The target is a MarR family transcriptional regulator from Tsukamurella paurometabola.

Target sequence: MVAERHLALARSRDNRLRLAHLRIFSMLMDGPLRAVHIAARLAATKQTVGPVIDELVAWNYLTRTVDPRDRRARILDFTDEGRDLVDALVSLADEMEDEWRALLGPDVLETCRTALWRIIDSQNPLSP

Starting minibinder sequence: MRKLSPAEMEEVVDGEMSELIEQLAGNPEAAENLRRILANPETVAKFLMIKEGMEEDDARQSVELLKIAVEKANEKIRQ

Structure prediction before any mutation:
Amino acid sequence: MVAERHLALARSRDNRLRLAHLRIFSMLMDGPLRAVHIAARLAATKQTVGPVIDELVAWNYLTRTVDPRDRRARILDFTDEGRDLVDALVSLADEMEDEWRALLGPDVLETCRTALWRIIDSQNPLSP
Amino acid sequence: MRKLSPAEMEEVVDGEMSELIEQLAGNPEAAENLRRILANPETVAKFLMIKEGMEEDDARQSVELLKIAVEKANEKIRQ
């Protein structure tokens, strides 16, 4: 359910895509990463994420290149097709925000955002 | 955000979301629209993850906090 609209959009472009693939895309939005770094961010093993990455490379959503500083490491980045898909997913989130702002008014949506972050920040584990 | 008990969630909503509750109580159409939006909790959690950068557990719990706030606002509307 959580990814229903985003997954539906992704699958309308390529029906092979699953939630696991979209999670990999999220990790790479800020730039290229090593495969081990992606596994660490997902709290997963390289064995768990490897097959998902292999599919995305095979389907031409990601590039995989050798790190010139460490020939055993692989760097992952988006292809043009991968970037286009990610842009569509971000645009869907922007469209949803516009829809909800119209339904709720600007004050309600902003108050939700502010209150939620205040709660999250107040429960920061800095105390213990 | 640590996992809150139901009682802790009620307390947090009362303490931290009172402005939201008052806004919704003063705008029943917005309260009903937010209730309908929250009927798809996974969609809202994904939105929070993408637009706000929230971790998944925080996003899921945030949806539950918002549901409580809407319920409290609807109680005020029925007054």

Every structure and binding outcome here is a computed prediction, and none has been measured in an experiment.

## Candidate 1: E19G+E52D

In the predictions, E19G+E52D appears to be neutral for binding, so the starting design remains the incumbent, the best so far. Binder Glu19 rests against target Thr111, a contact that glycine gives up. The shorter binder Asp52 keeps the salt bridge to target Arg113 and still touches target Trp117, but loses the hydrogen bond to it. Retaining the negative charge may be what matters most here.

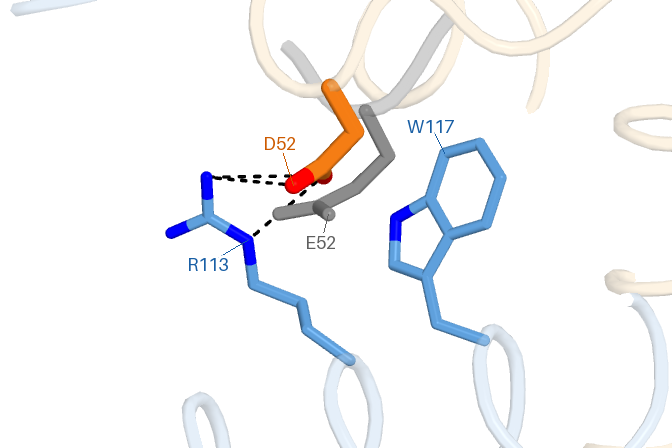
E52D beside target Arg113 and Trp117, with the old side chain in gray, the new one in orange and target residues in blue. Each close-up shows one of several predicted models, with close polar atoms joined by dashes; the text follows the consensus of the predictions, so the two can differ.

## Candidate 2: V12I+I68E

Given V12I+I68E, the variant is expected to surpass the incumbent in binding, and both replacements are carried forward. Binder Ile12 meets target Ile119 just as valine does, while binder position 68 has no persistent target contact with either side chain. Elsewhere, binder Lys46 gains contact with target Leu19 and Leu22, and binder Met49 with target Arg23. The contacts at the replaced positions do not explain the gain, and neither replacement can take the credit alone.

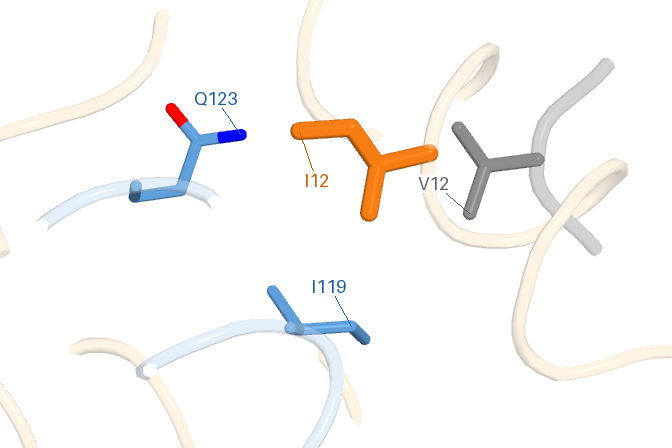
V12I with target Ile119 and Gln123.

## Candidate 3: I37P+T43M

Against the incumbent, I37P+T43M ranks far lower for predicted binding and is discarded. Binder Ile37, in helix 2, lies against target Trp100 and Leu104, whereas proline reaches only the tryptophan. Binder Thr43, in helix 3, touches target Leu7, but methionine finds no lasting partner. Proline lacks the backbone NH that a helix uses for hydrogen bonding, so distortion is a plausible cause, though T43M may also contribute.

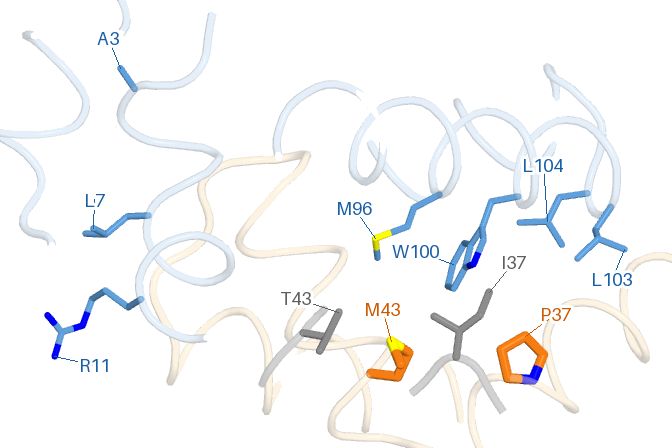
I37P+T43M with target residues including Leu7, Trp100 and Leu104.

## Candidate 4: M54Q+R60Y

As modelled, M54Q+R60Y appears to compromise binding, and the incumbent stands. Binder Met54 reaches from a loop into a hydrophobic patch formed by target Leu116, Trp117 and Ile120. Glutamine loses the leucine and brings a polar amide to this greasy surface, probably a poor trade. However, replacing binder Arg60 also removes a contact with target Leu19, so the cause is uncertain.

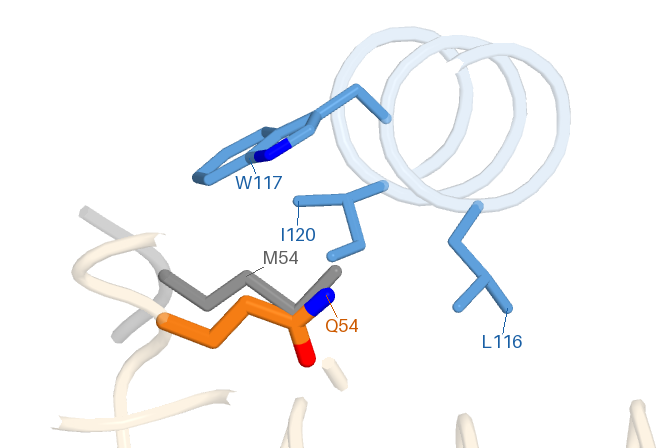
M54Q with target Leu116, Trp117 and Ile120.

## Candidate 5: M54F

With M54F, the variant is expected to roughly equal the incumbent in binding and is not adopted. Binder Phe54 covers target Leu116, Trp117 and Ile120 as methionine does, although binder Leu65 loses touch with that leucine. The patch seems to accept either a flexible or an aromatic hydrophobic side chain, with no reward for extra bulk.

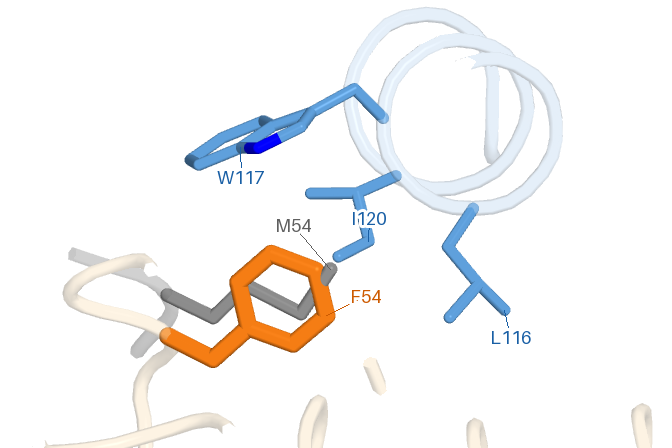
M54F with target Leu116, Trp117 and Ile120.

## Candidate 6: E42D+E52G

The E42D+E52G variant ranks below the incumbent for predicted binding and is dropped. Binder Glu42 only grazes target Leu19, so aspartate has little contact to lose. Binder Gly52, in contrast, gives up the salt bridge to target Arg113 and the hydrogen bond to target Trp117, which it now merely brushes. Since aspartate is tolerated at 52, the missing charge is a reasonable suspect. Glycine may also loosen helix 3, and E42D cannot be cleared.

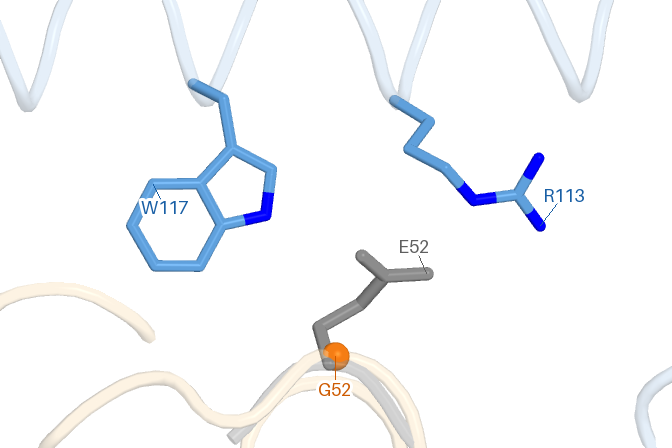
E52G with target Arg113 and Trp117.

## Candidate 7: K46M

In the predictions, K46M appears to boost binding greatly, and this candidate becomes the incumbent. Binder Lys46, in helix 3, hydrogen bonds to the backbone of target Leu17 and lies along target Leu19 and Leu22. Methionine keeps Leu22 but otherwise turns to target Glu4 and His6.

Nearby binder residues also engage the target's N-terminus: Asn40 touches target Val2 and hydrogen bonds to the backbone of target Ala3, while binder Glu42 meets target Glu4. Partly burying a charge is costly, so a neutral chain of similar length plausibly lets this segment settle against the binder. That would outweigh the lost hydrogen bond and the contacts shed by binder Met49 and Ile50.

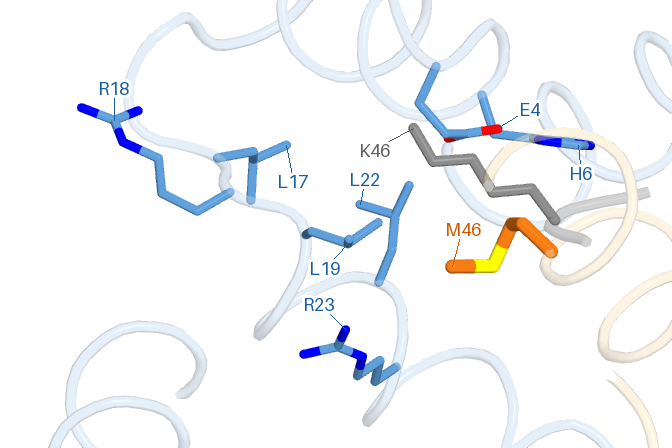
K46M with target residues including Glu4, His6, Leu17, Leu19 and Leu22.

## Candidate 8: I12T

Given I12T, the variant is expected to bind about as well as the incumbent, which stays. Binder Thr12, in helix 1, preserves the contact with target Ile119. Threonine branches at the beta carbon, as isoleucine and valine do, so that shape may suffice even with a polar hydroxyl.

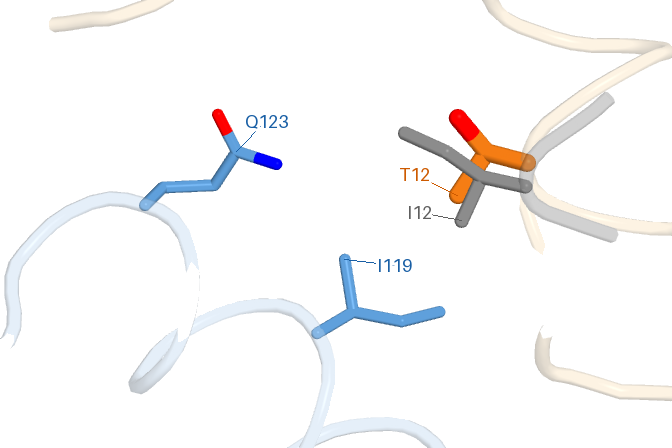
I12T with target Ile119 and Gln123.

## Candidate 9: I37V

Compared with the incumbent, I37V ranks about equally for predicted binding and is not kept. The smaller binder Val37 holds on to target Trp100 but no longer reaches target Leu104, and binder Val44 gains contact with the tryptophan. Proline loses the same leucine contact, so that loss alone is unlikely to explain candidate 3. Backbone distortion or T43M remains more plausible.

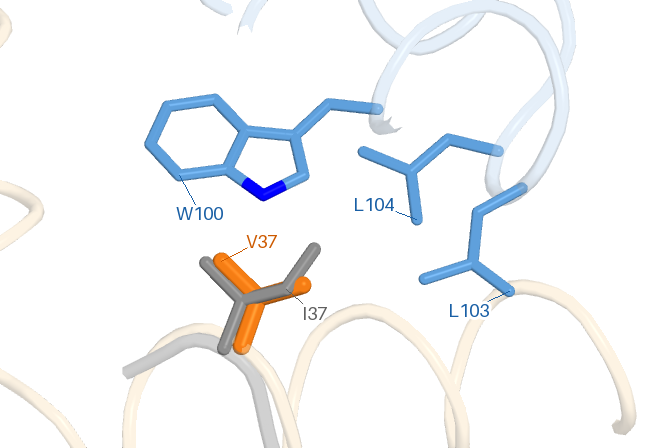
I37V with target Trp100, Leu103 and Leu104.

## Candidate 10: F47M+E52R

As modelled, F47M+E52R appears to weaken binding and is set aside. Binder Met47 retains phenylalanine's contacts with target Ala93, Met96, Glu97 and Trp100, and adds target His6. Binder Arg52 forms a salt bridge with target Glu97, but places positive charge beside target Arg113 and abandons target Trp117. Binder Met54 also slips off target Leu116 and Trp117. Charge repulsion fits the other results at 52, although losing the aromatic ring at 47 could matter too.

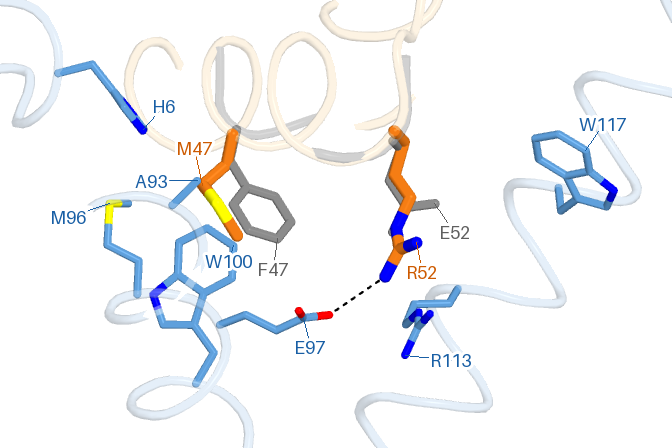
F47M+E52R with target residues including Met96, Glu97, Trp100, Arg113 and Trp117.

## Candidate 11: Q23A+M49Y

With Q23A+M49Y, the variant is expected to fall far short of the incumbent in binding and goes no further. Binder Gln23, in helix 1, lies against target Val108 and Thr111 and hydrogen bonds to the threonine. Alanine is too short to do any of this. Binder Met49 just skims target Ser26, and tyrosine makes only glancing contact with target Arg23 and Ser26. Losing the glutamine is the more visible damage, but the bulky ring may also be disruptive, since binder Glu56 loses a contact with target Arg23.

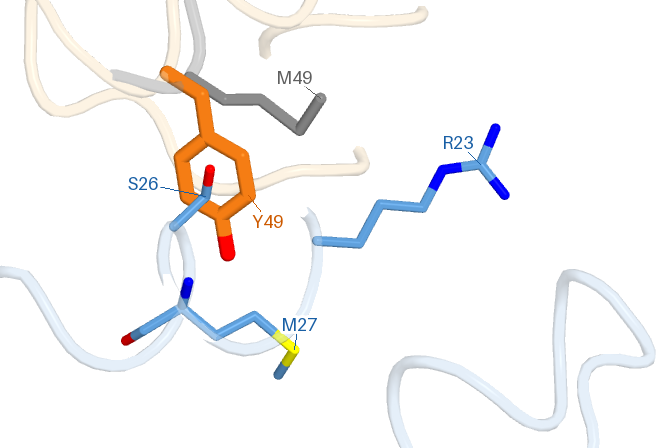
M49Y with target Arg23, Ser26 and Met27.

## Candidate 12: I12V+M54F

The I12V+M54F variant ranks about level with the incumbent for predicted binding, so neither replacement is retained. Binder Val12 still meets target Ile119, and binder Phe54 again covers target Leu116, Trp117 and Ile120. Restoring the original valine has no evident cost, which hints that I68E contributes to the gain in candidate 2, although the surrounding sequence now differs.

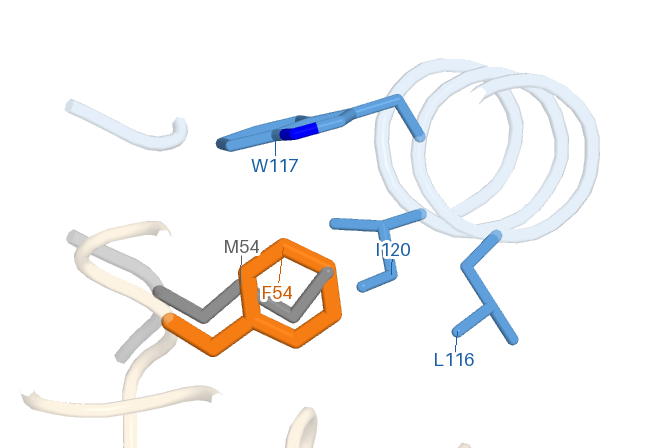
M54F with target Leu116, Trp117 and Ile120.

## Candidate 13: E16R

In the predictions, E16R appears to be neutral, leaving the incumbent in place. Binder Glu16 forms a salt bridge with target Arg118 and leans on target Ile119. Arginine loses the bridge, keeps the isoleucine contact and hydrogen bonds to target Ser122. Either the new bond compensates or the bridge contributes little. Its loss in the neutral candidate 9 supports the second reading.

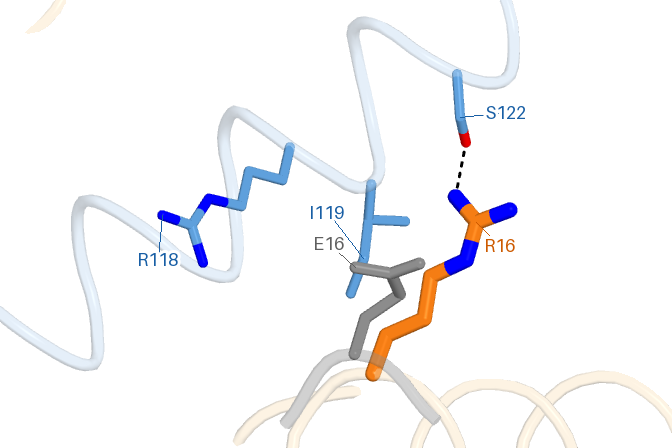
E16R with target Arg118, Ile119 and Ser122.

## Candidate 14: K51R

Given K51R, the variant is expected to roughly match the incumbent in binding and is not adopted. Binder Arg51 preserves lysine's salt bridges to target Asp94 and Glu97 and adds contact with target Ala93. This acidic site seems equally well served by either long, positively charged side chain.

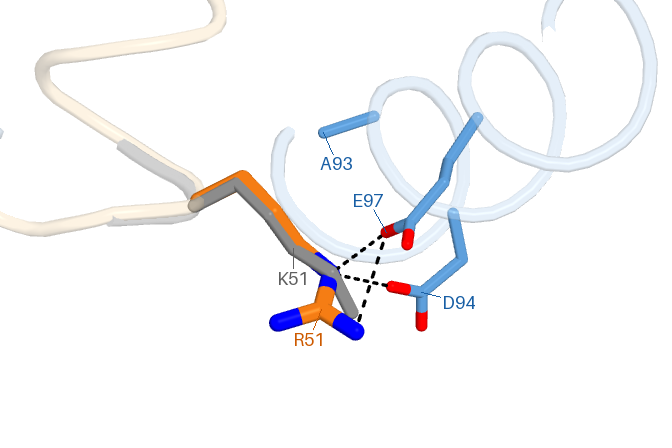
K51R with target Ala93, Asp94 and Glu97.

## Candidate 15: M1T+E56W

Against the incumbent, M1T+E56W ranks about the same for predicted binding and is not carried forward. Binder Thr1 gives up methionine's contact with target Gln123. Binder Trp56, in helix 4, trades glutamate's salt bridge with target Arg23 for packing against that arginine and target Leu19. Binder Asn40 and Thr43 lose hydrogen bonds to the target's N-terminus, while binder Leu48 gains contact with target Leu116. Gains and losses may simply cancel.

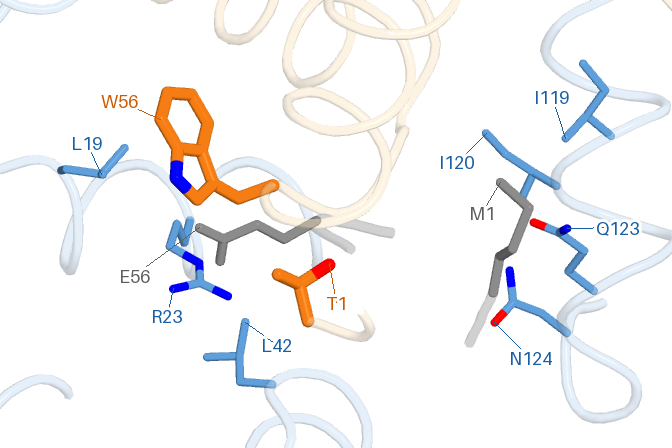
M1T+E56W with target residues including Leu19, Arg23 and Gln123.

## Candidate 16: E19R

As modelled, E19R appears to leave binding about unchanged, and the incumbent holds. Binder Arg19 exchanges glutamate's contact with target Thr111 for a hydrogen bond to target Thr114, but approaches the like charge of target Arg118. Binder Ile12 and Met17 lose contacts, while binder Leu4 and Met9 gain some. With glycine also tolerated in candidate 1, position 19 seems to contribute little.

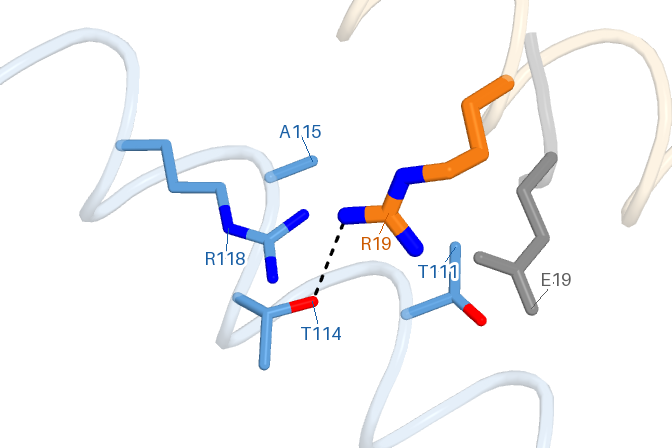
E19R with target Thr111, Thr114, Ala115 and Arg118.

## What the predictions favor

The best design is candidate 7, carrying V12I+I68E+K46M. It is predicted to bind far better than the starting design, and its interface is modelled with confidence.

Final sequence: MRKLSPAEMEEIVDGEMSELIEQLAGNPEAAENLRRILANPETVAMFLMIKEGMEEDDARQSVELLKEAVEKANEKIRQ

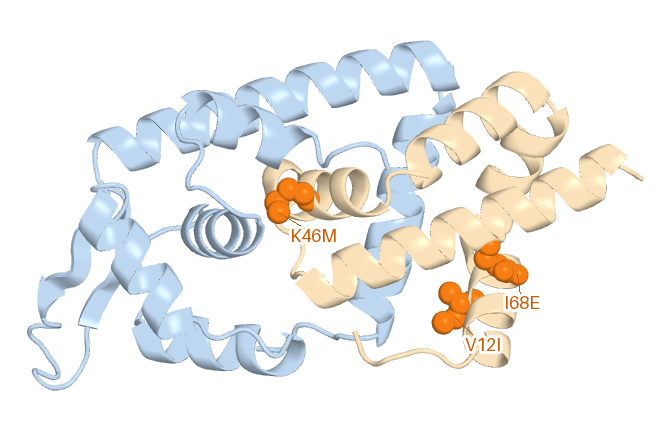
The final complex, with the target in pale blue, the binder in pale orange and side chains that differ from the start as orange spheres.

The predictions favor a hydrophobic face with well-placed polar partners. The clearest preference is for methionine over lysine at binder position 46, against target Glu4, His6 and Leu22. Binder positions 37 and 47 cover target Trp100, with isoleucine or valine at 37 and phenylalanine the safer choice at 47. Binder position 54 suits methionine or phenylalanine against target Leu116, Trp117 and Ile120. Binder Met17, Leu20, Leu24, Leu34, Leu65 and Leu66 extend this face, though none is tested by replacement.

Among the binder's polar positions, the predictions favor an acid at 52 for target Arg113, lysine or arginine at 51 for target Asp94 and Glu97, and glutamine at 23 for target Thr111. Binder positions 12, 16 and 19 are permissive, and Glu68 is worth keeping although its role is unexplained.

The binder changes to avoid are proline at 37, glycine or arginine at 52, glutamine at 54 and alanine at 23. Each warning is an inference from a paired replacement, so the partners, particularly T43M and M49Y, also deserve caution.